The starting design was an antibody Fv set against arsenate reductase (glutaredoxin).

Target sequence: MIQIYHNSRCGKSRECLAFLEDSGKEYEVVKYLENVPTFEELKSIIEKLGIKPIELVRQKEKVWIENFKNQTMSDDLIIQTMLNNPILIERPIVINGKKAVIARPLENAATII

Starting design: VH: EVKLVESGGGLVKLGGSLKLSCAASGFTFSKIMMSWVRQTPEKRLELVAAISDDGSKAYYPDTVKGLFTISRDNAKNTLYLQMSRLKSEDTALYYCTRAPHNSKYDLILAYWGQGTSVTVSS VL: DIVLTQSTSSLSASLGDRVTITCRASQDIDDSLSWYQQRPDGTVKLLIYYEDDLASGVPSRFSGSGSGTDYSLTITNLEQEDIATYFCQQDVEPPDVTFGGGTKLEIK

Computed backbone of the complex, before any changes:
């Protein structure tokens, strides 16, 4: 089952949703701003992405710049910070089984679906 | 090559009606959301209507709702804007615009025509 | 309605300059911002969409940046053909769309 972590206000997230819809494959939409993942879920996603937690953070966000920029933070603290401030989570994320990508660019999603 | 050619503009009196056309070529018209955007004499840009690829859904801002009707003929690759009860504030350059490929959830105006001028006079 | 403010209505610069045009939204628009170039002859062209994605055929000396309520278009190595008016546009909750008031760029 393909999942998309989706924010409908984000143009790239909408682009990715349209791509999945046009693919004809079954998928589930996860509105992570309304249904925030658990720590274990987000950590698992980051492991599938193959990145460090800081690489999933939208570091241009005002909340990050004002409150967290220039702090030394453990990976677990970075994950918890995203859970407490879910707008910080980069989107869209496409998950297919053991694989995940950030669909930036959109072509990343095509490689795993 | 994407090509959008507007026509049907002109001088029209207050309260009058006018129907604009946009001939489209260079892409699969029936698969793409289309829009009309106008530019006022003050150079402000405003979306005035948008229509889904199959014509089943249309959007209008409150300023023209009930006055303008967007439509499309997918067999003729033509977009239309029927304007009614025209007011002086409807004087503008009207552009036909096309969404990007695979943009059913976006309103990004990837291609624009040259525009057709509408002048509403008393 | 989401208001987009381009605080500078007119800007003069020299060939080869780096210029930055700003757009401020009345509320967070989550990077759903596009930039358009309108040349003096009225021709309109999409430059940037999704905040920082370059449209097909647009030179790399154009770039977009920003987040939240504050966005910018940057033009480096300014050329004569860049004389135009630049508009920002948001579509954070389609089909609701608004445009900035435009910034006219002139070569001095």
């Amino acid at each position: 089952m393909i999942q998309i972590y989706h924010n409908s206000r984000c143009g790239k997230s909408r682009e990715c949703l349209a791509f999945l819809e046009d693919s004809g494959k079954e998928y589930e939409v996860v509105k992570y701003l309304e249904n925030v993942p658990t720590f274990e879920e987000l950590k698992s996603i980051i492991e599938k992405l193959g990145i460090k937690p800081i690489e999933l953070v939208r570091q241009k966000e005002k909340v990050w710049i004002e409150n967290f920029k220039n702090q030394t933070m453990s990976d677990d603290l970075i994950i918890q910070t995203m859970l407490n401030n879910p707008i910080l989570i980069e989107r869209p994320i496409v998950i297919n089984g053991k694989k995940a990508v950030i669909a930036r660019p959109l072509e990343n999603a095509a490689t795993i679906i | 090559e994407v090509k959008l050619v507007e026509s049907g503009g002109g001088l029209v009196k207050l309260g009058g009606s006018l129907k604009l056309s946009c001939a489209a070529s260079g892409f699969t018209f029936s698969k793409i959301m289309m829009s009309w955007v106008r530019q006022t004499p003050e150079k402000r840009l405003e979306l005035v209507a948008a229509i889904s690829d199959d014509g089943s859904k249309a959007y209008y801002p409150d300023t023209v709702k009930g006055l303008f009707t967007i439509s499309r003929d997918n067999a003729k690759n033509t977009l239309y804007l029927q304007m009614s009860r025209l007011k002086s504030e409807d004087t503008a350059l009207y552009y036909c615009t096309r969404a990007p490929h695979n943009s059913k959830y976006d309103l990004i105006l990837a291609y624009w025509g040259q525009g057709t001028s509408v002048t509403v006079s008393s | 309605d989401i208001v987009l403010t381009q605080s500078t209505s007119s800007l003069s610069a020299s060939l080869g300059d780096r210029v930055t045009i700003t757009c401020r939204a009345s509320q967070d628009i989550d990077d759903s911002l596009s930039w358009y170039q309108q040349r003096p002859d009225g021709t309109v062209k999409l430059l940037i969409y999704y905040e920082d994605d370059l449209a097909s055929g647009v030179p790399s000396r154009f770039s977009g940046s920003g987040s939240g309520t504050d966005y910018s278009l940057t033009i480096t190595n300014l050329e004569q053909e860049d004389i135009a008016t630049y508009f920002c546009q948001q579509d954070v909750e389609p089909p609701d769309v608004t445009f900035g008031g435009g910034t006219k760029l002139e070569i001095k």

Numbering is sequential along each chain, and residues without a heavy-chain or light-chain label are the target's. The light chain brought acidic side chains to the basic loop residues R9, R58, K60 and R91. CDR-H3 lay along the helix bearing R14, A18 and E21, and both chains met at R14. All structures and effects on binding described here are a model's plausible guesses, not measurements.

## Mutant 1: light-chain D30S

Light-chain D30, in CDR-L1, lay against R9, formed a salt bridge with it and made a backbone hydrogen bond to R91. With serine there, engagement was predicted to be preserved. Only the salt bridge among these contacts disappeared, suggesting that the charge was dispensable. The starting design remained the template.

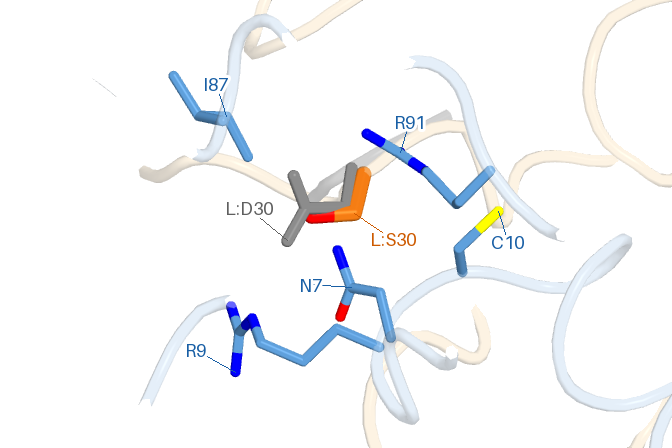
Light-chain D30S, with the old side chain gray, the new one orange and target residues, including R9 and R91, blue. Only one of the repeated predictions is pictured each time, with dashes for its possible hydrogen bonds; the description keeps to bonds found in a majority of the models.

## Mutant 2: heavy-chain Y105W

Heavy-chain Y105, in CDR-H3, covered R14, L17, A18 and E21, with a hydrogen bond to E21 and a backbone one to R14. Tryptophan probably made little difference to modelled binding and was not kept. It held no steady contact, and heavy-chain K104 lost its salt bridge to E21, so the contacts did not explain the tolerance.

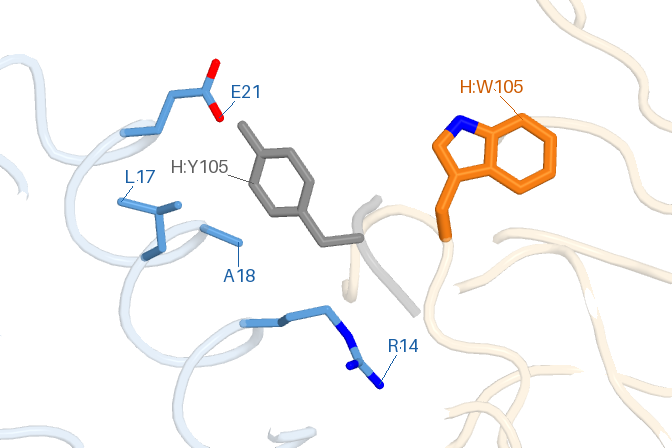
Heavy-chain Y105W beside target R14, L17, A18 and E21.

## Mutant 3: heavy-chain Y105A

The same helix-covering tyrosine was cut back to alanine, and the predicted strength of binding shrank. Alanine reached only R14, and heavy-chain K104 again parted from E21. Since tryptophan was tolerated, aromatic bulk may have mattered more than any particular bond.

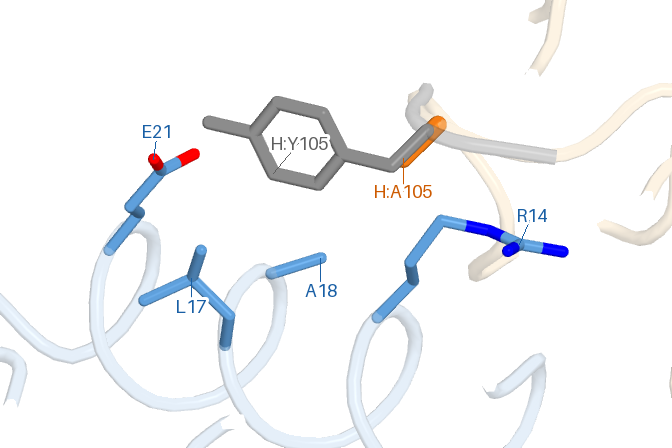
Heavy-chain Y105A beside target R14, L17, A18 and E21.

## Mutant 4: heavy-chain N102D, light-chain S32W and E93D

Heavy-chain N102 grazed E15 and A18, light-chain S32 hydrogen-bonded to R14 and the backbone of R9 and G11, and light-chain E93 paired with R9. Compared with the template, this mutant showed a large loss of computed affinity. It could not be placed reliably. Tryptophan may have overfilled the serine's niche, though no change was tested alone.

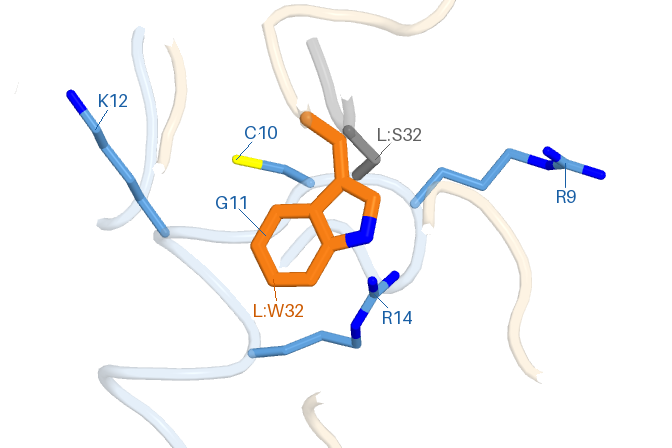
Light-chain S32W among target R9, G11 and R14.

## Mutant 5: heavy-chain N102V and K104L, light-chain E93D

Heavy-chain K104 rested on A18 and formed salt bridges with E21 and D22; heavy-chain N102 skimmed that helix, and light-chain E93 held R9. By the model's reckoning, the mutant was a weaker binder than the template. None of the new residues made lasting contact, and heavy-chain Y105 slipped from R14 and L17. Removing a positive charge from an acidic patch plausibly contributed.

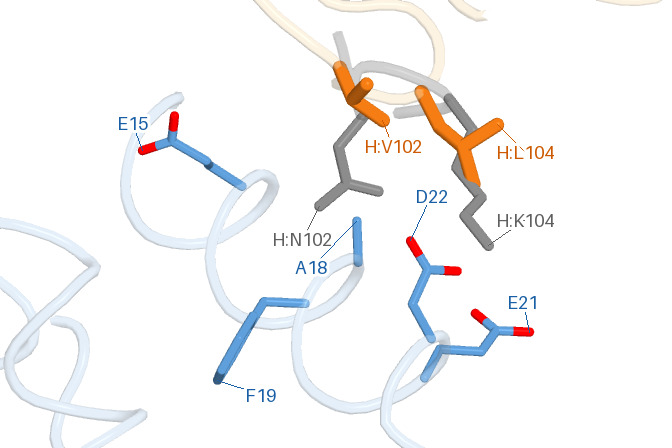
Heavy-chain K104L and N102V near target E15, A18, E21 and D22.

## Mutant 6: heavy-chain D53K, A58T and N102S

Heavy-chain D53 and A58, in CDR-H2, had no stable partners, while heavy-chain N102 only brushed E15 and A18. With these changes, engagement was expected to be preserved. The replacements also made no steady contact, presumably because these positions were peripheral. The template stood.

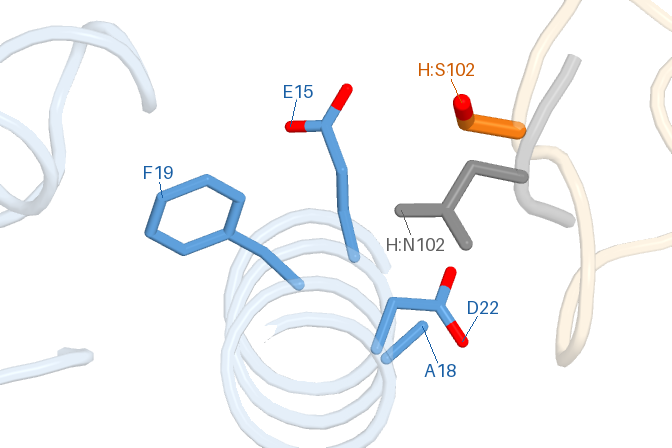
Heavy-chain N102S near target E15 and A18.

## Mutant 7: light-chain V92Y

Light-chain V92, in CDR-L3, pressed against R9 and made a backbone hydrogen bond to R14. Tyrosine was predicted to impair binding severely. No dependable arrangement emerged, but the ring was probably too large for this spot by the arginines.

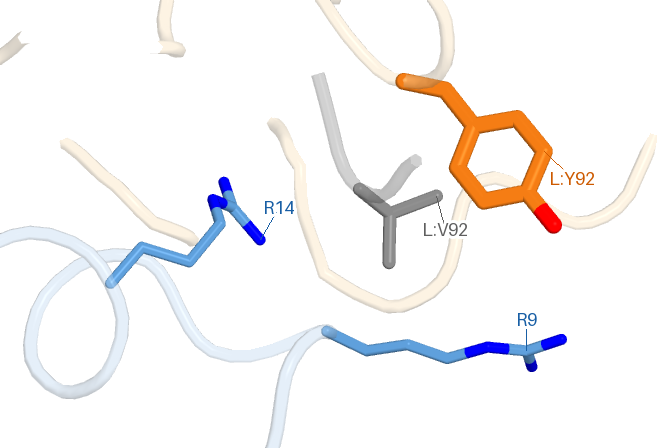
Light-chain V92Y with target R9 and R14.

## Mutant 8: light-chain D28R, D30E and V92R

All the original residues touched R9, and light-chain D28 also sat near the like-charged E61. For this mutant, modelled binding strength fell sharply. Light-chain R28 paired with E61 but approached R58, light-chain E30 paired with R91 but approached E61, and light-chain R92 lay against R9. Repulsion may have outweighed the new salt bridges, although no single change could be blamed.

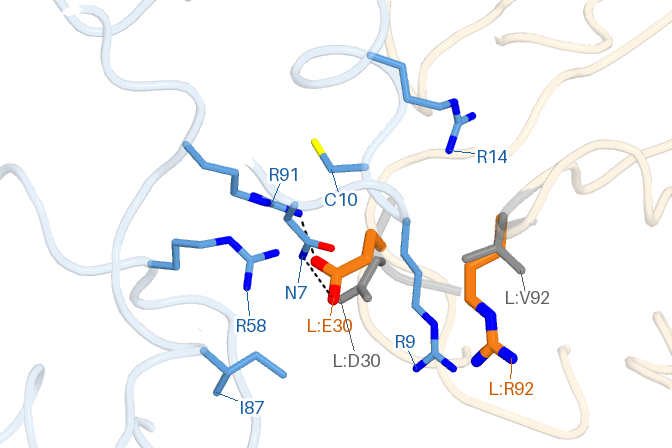
Light-chain D30E and V92R among target R9, R14, R58 and R91.

## Mutant 9: light-chain D30G

Glycine replaced the aspartate that touched R9 and R91. Relative to the template, the mutant lost predicted affinity. The binder shifted, leaving the glycine scarcely in reach of R9 and separating light-chain D31 from R58. As serine had sufficed, lost packing or added flexibility was a likelier cause than lost charge.

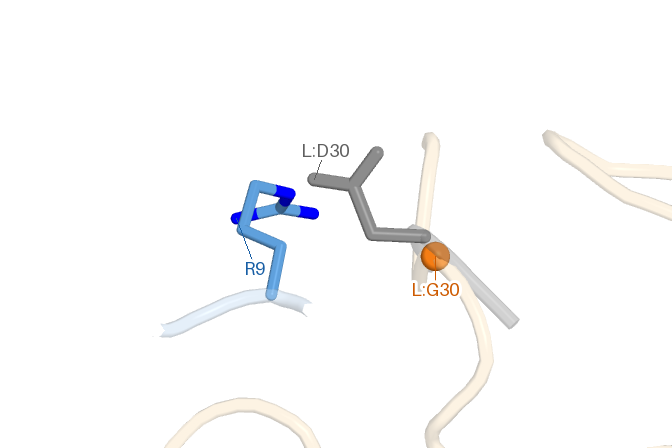
Light-chain D30G by target R9, with the old binder laid onto the new pose.

## Mutant 10: heavy-chain Y105E, light-chain D30Y and D31N

Heavy-chain Y105 lay along the helix, light-chain D30 paired with R9, and light-chain D31 bridged R58 and R91. The model judged this mutant a far weaker binder than the template. It found no convincing placement. A carboxylate near E21 and less negative charge facing the arginines were both possible causes.

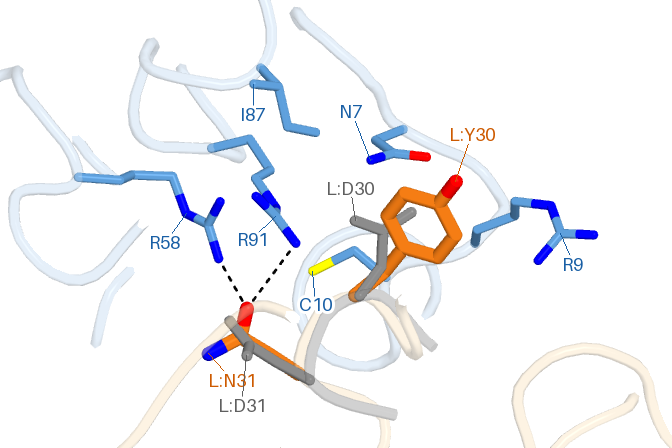
Light-chain D30Y and D31N among target R9, R58 and R91.

## Mutant 11: heavy-chain D106N, light-chain Y50R and E93Y

Heavy-chain D106 and light-chain E93 formed salt bridges with R14 and R9 respectively, while light-chain Y50, in CDR-L2, covered G11, K12 and E15. With these changes, engagement was predicted to be enhanced, and the mutant became the template.

Heavy-chain N106 nestled against R14, hydrogen-bonding to it and to the G11 backbone. Light-chain Y93 lay against R9 and hydrogen-bonded to it, and light-chain R50 added a salt bridge to E15. Close packing with hydrogen bonds may have suited the target's arginines better than charge pairing alone.

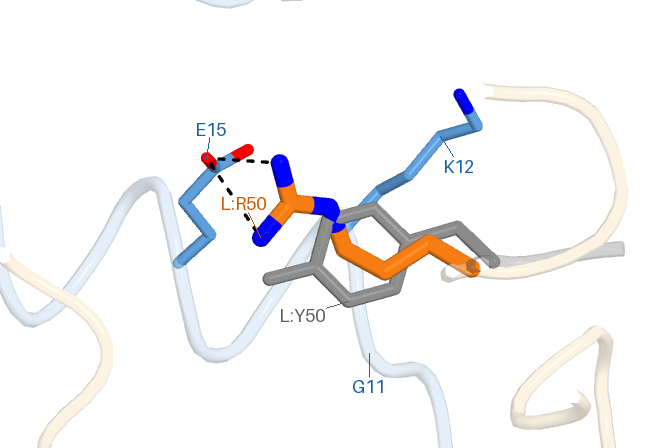
Light-chain Y50R over target G11, K12 and E15.

## Mutant 12: light-chain D52I

In the new template, light-chain D52, in CDR-L2, formed a salt bridge with K12. Isoleucine was predicted to impair binding and was not kept. It hardly reached K12, which now lay close to light-chain R50. The aspartate had perhaps offset these neighbouring positive charges.

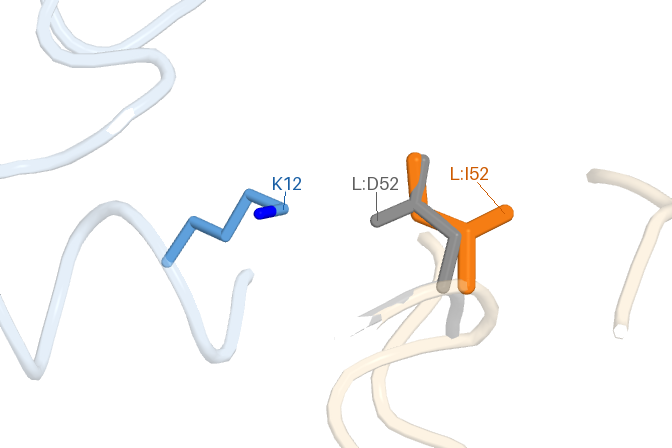
Light-chain D52I beside target K12.

## Mutant 13: light-chain R50Y

Light-chain R50, which covered G11, K12 and E15 and paired with E15, was returned to tyrosine. Computed binding strength grew, making this the template. The ring covered the same residues without the salt bridge. Elsewhere, light-chain D28 and D30 gained salt bridges to R9 and R91 respectively, while light-chain D31 and D52 lost theirs to target R104 and K12. A neutral ring probably sat more comfortably beside K12, and the earlier gain evidently had not required the arginine.

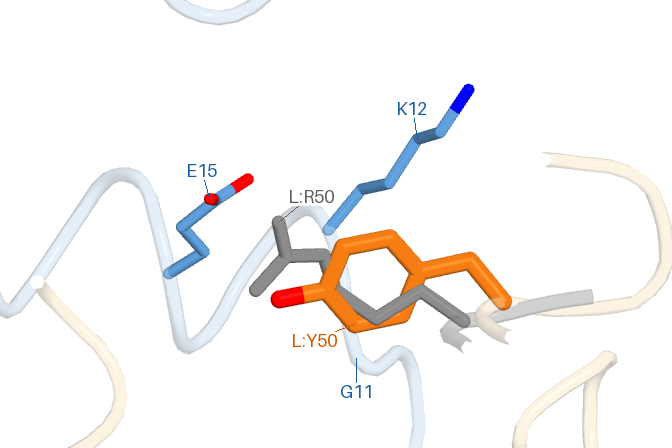
Light-chain R50Y over target G11, K12 and E15.

## Mutant 14: heavy-chain K104P

Proline replaced the lysine that touched A18, E21 and D22. Compared with the template, the mutant showed a loss of predicted affinity. Proline kept none of those contacts, and new hydrogen bonds from heavy-chain H101 and light-chain Y50 to E15 apparently did not compensate. As in the leucine-bearing mutant, the missing charge was a likely cause, though proline may also have constrained the loop.

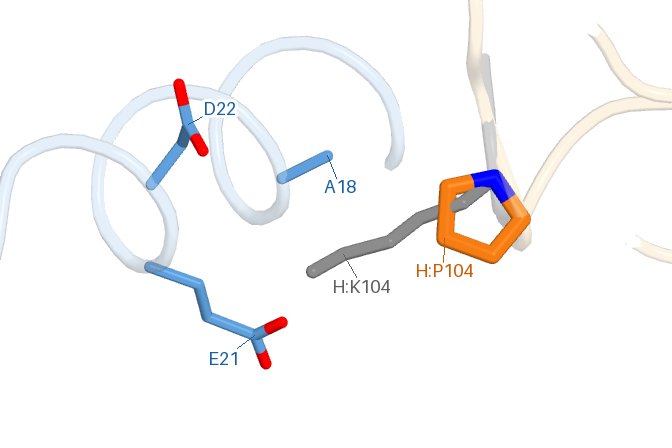
Heavy-chain K104P near target A18, E21 and D22.

## The final design

Mutant 13 was the best overall, with a confidently modelled interface and far better predicted binding than the start. It carried only heavy-chain D106N and light-chain E93Y, whose contributions were never separated.

Final design: VH: EVKLVESGGGLVKLGGSLKLSCAASGFTFSKIMMSWVRQTPEKRLELVAAISDDGSKAYYPDTVKGLFTISRDNAKNTLYLQMSRLKSEDTALYYCTRAPHNSKYNLILAYWGQGTSVTVSS VL: DIVLTQSTSSLSASLGDRVTITCRASQDIDDSLSWYQQRPDGTVKLLIYYEDDLASGVPSRFSGSGSGTDYSLTITNLEQEDIATYFCQQDVYPPDVTFGGGTKLEIK

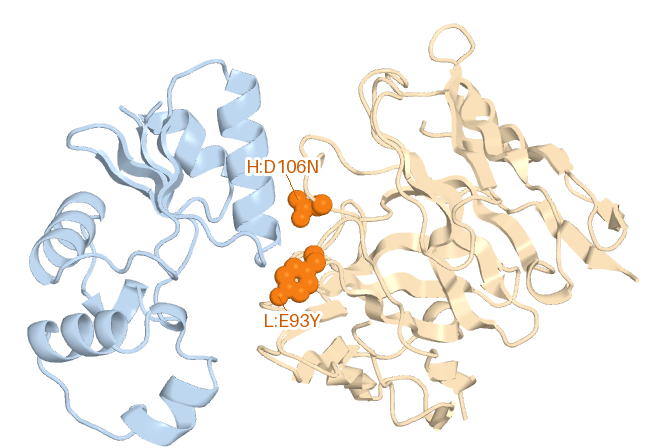
The final complex, with the target pale blue, the binder pale orange, and heavy-chain D106N and light-chain E93Y as orange spheres.

The predictions favored a binder that enclosed R9 and R14 with packing and hydrogen bonds, using asparagine at heavy-chain 106 together with tyrosine at light-chain 93. Compact residues suited light-chain 92 and probably 32, while light-chain 30 accepted aspartate or serine. The favored design kept acids at light-chain 28, 31, 51, 53 and 91 facing the target's basic residues. Along the helix, the preferences were a large aromatic at heavy-chain 105, lysine at heavy-chain 104 opposite E21 and D22, and tyrosine over arginine at light-chain 50. The features to avoid were glycine at light-chain 30, bulk at light-chain 92 and, less certainly, new positive charge near the target's arginines.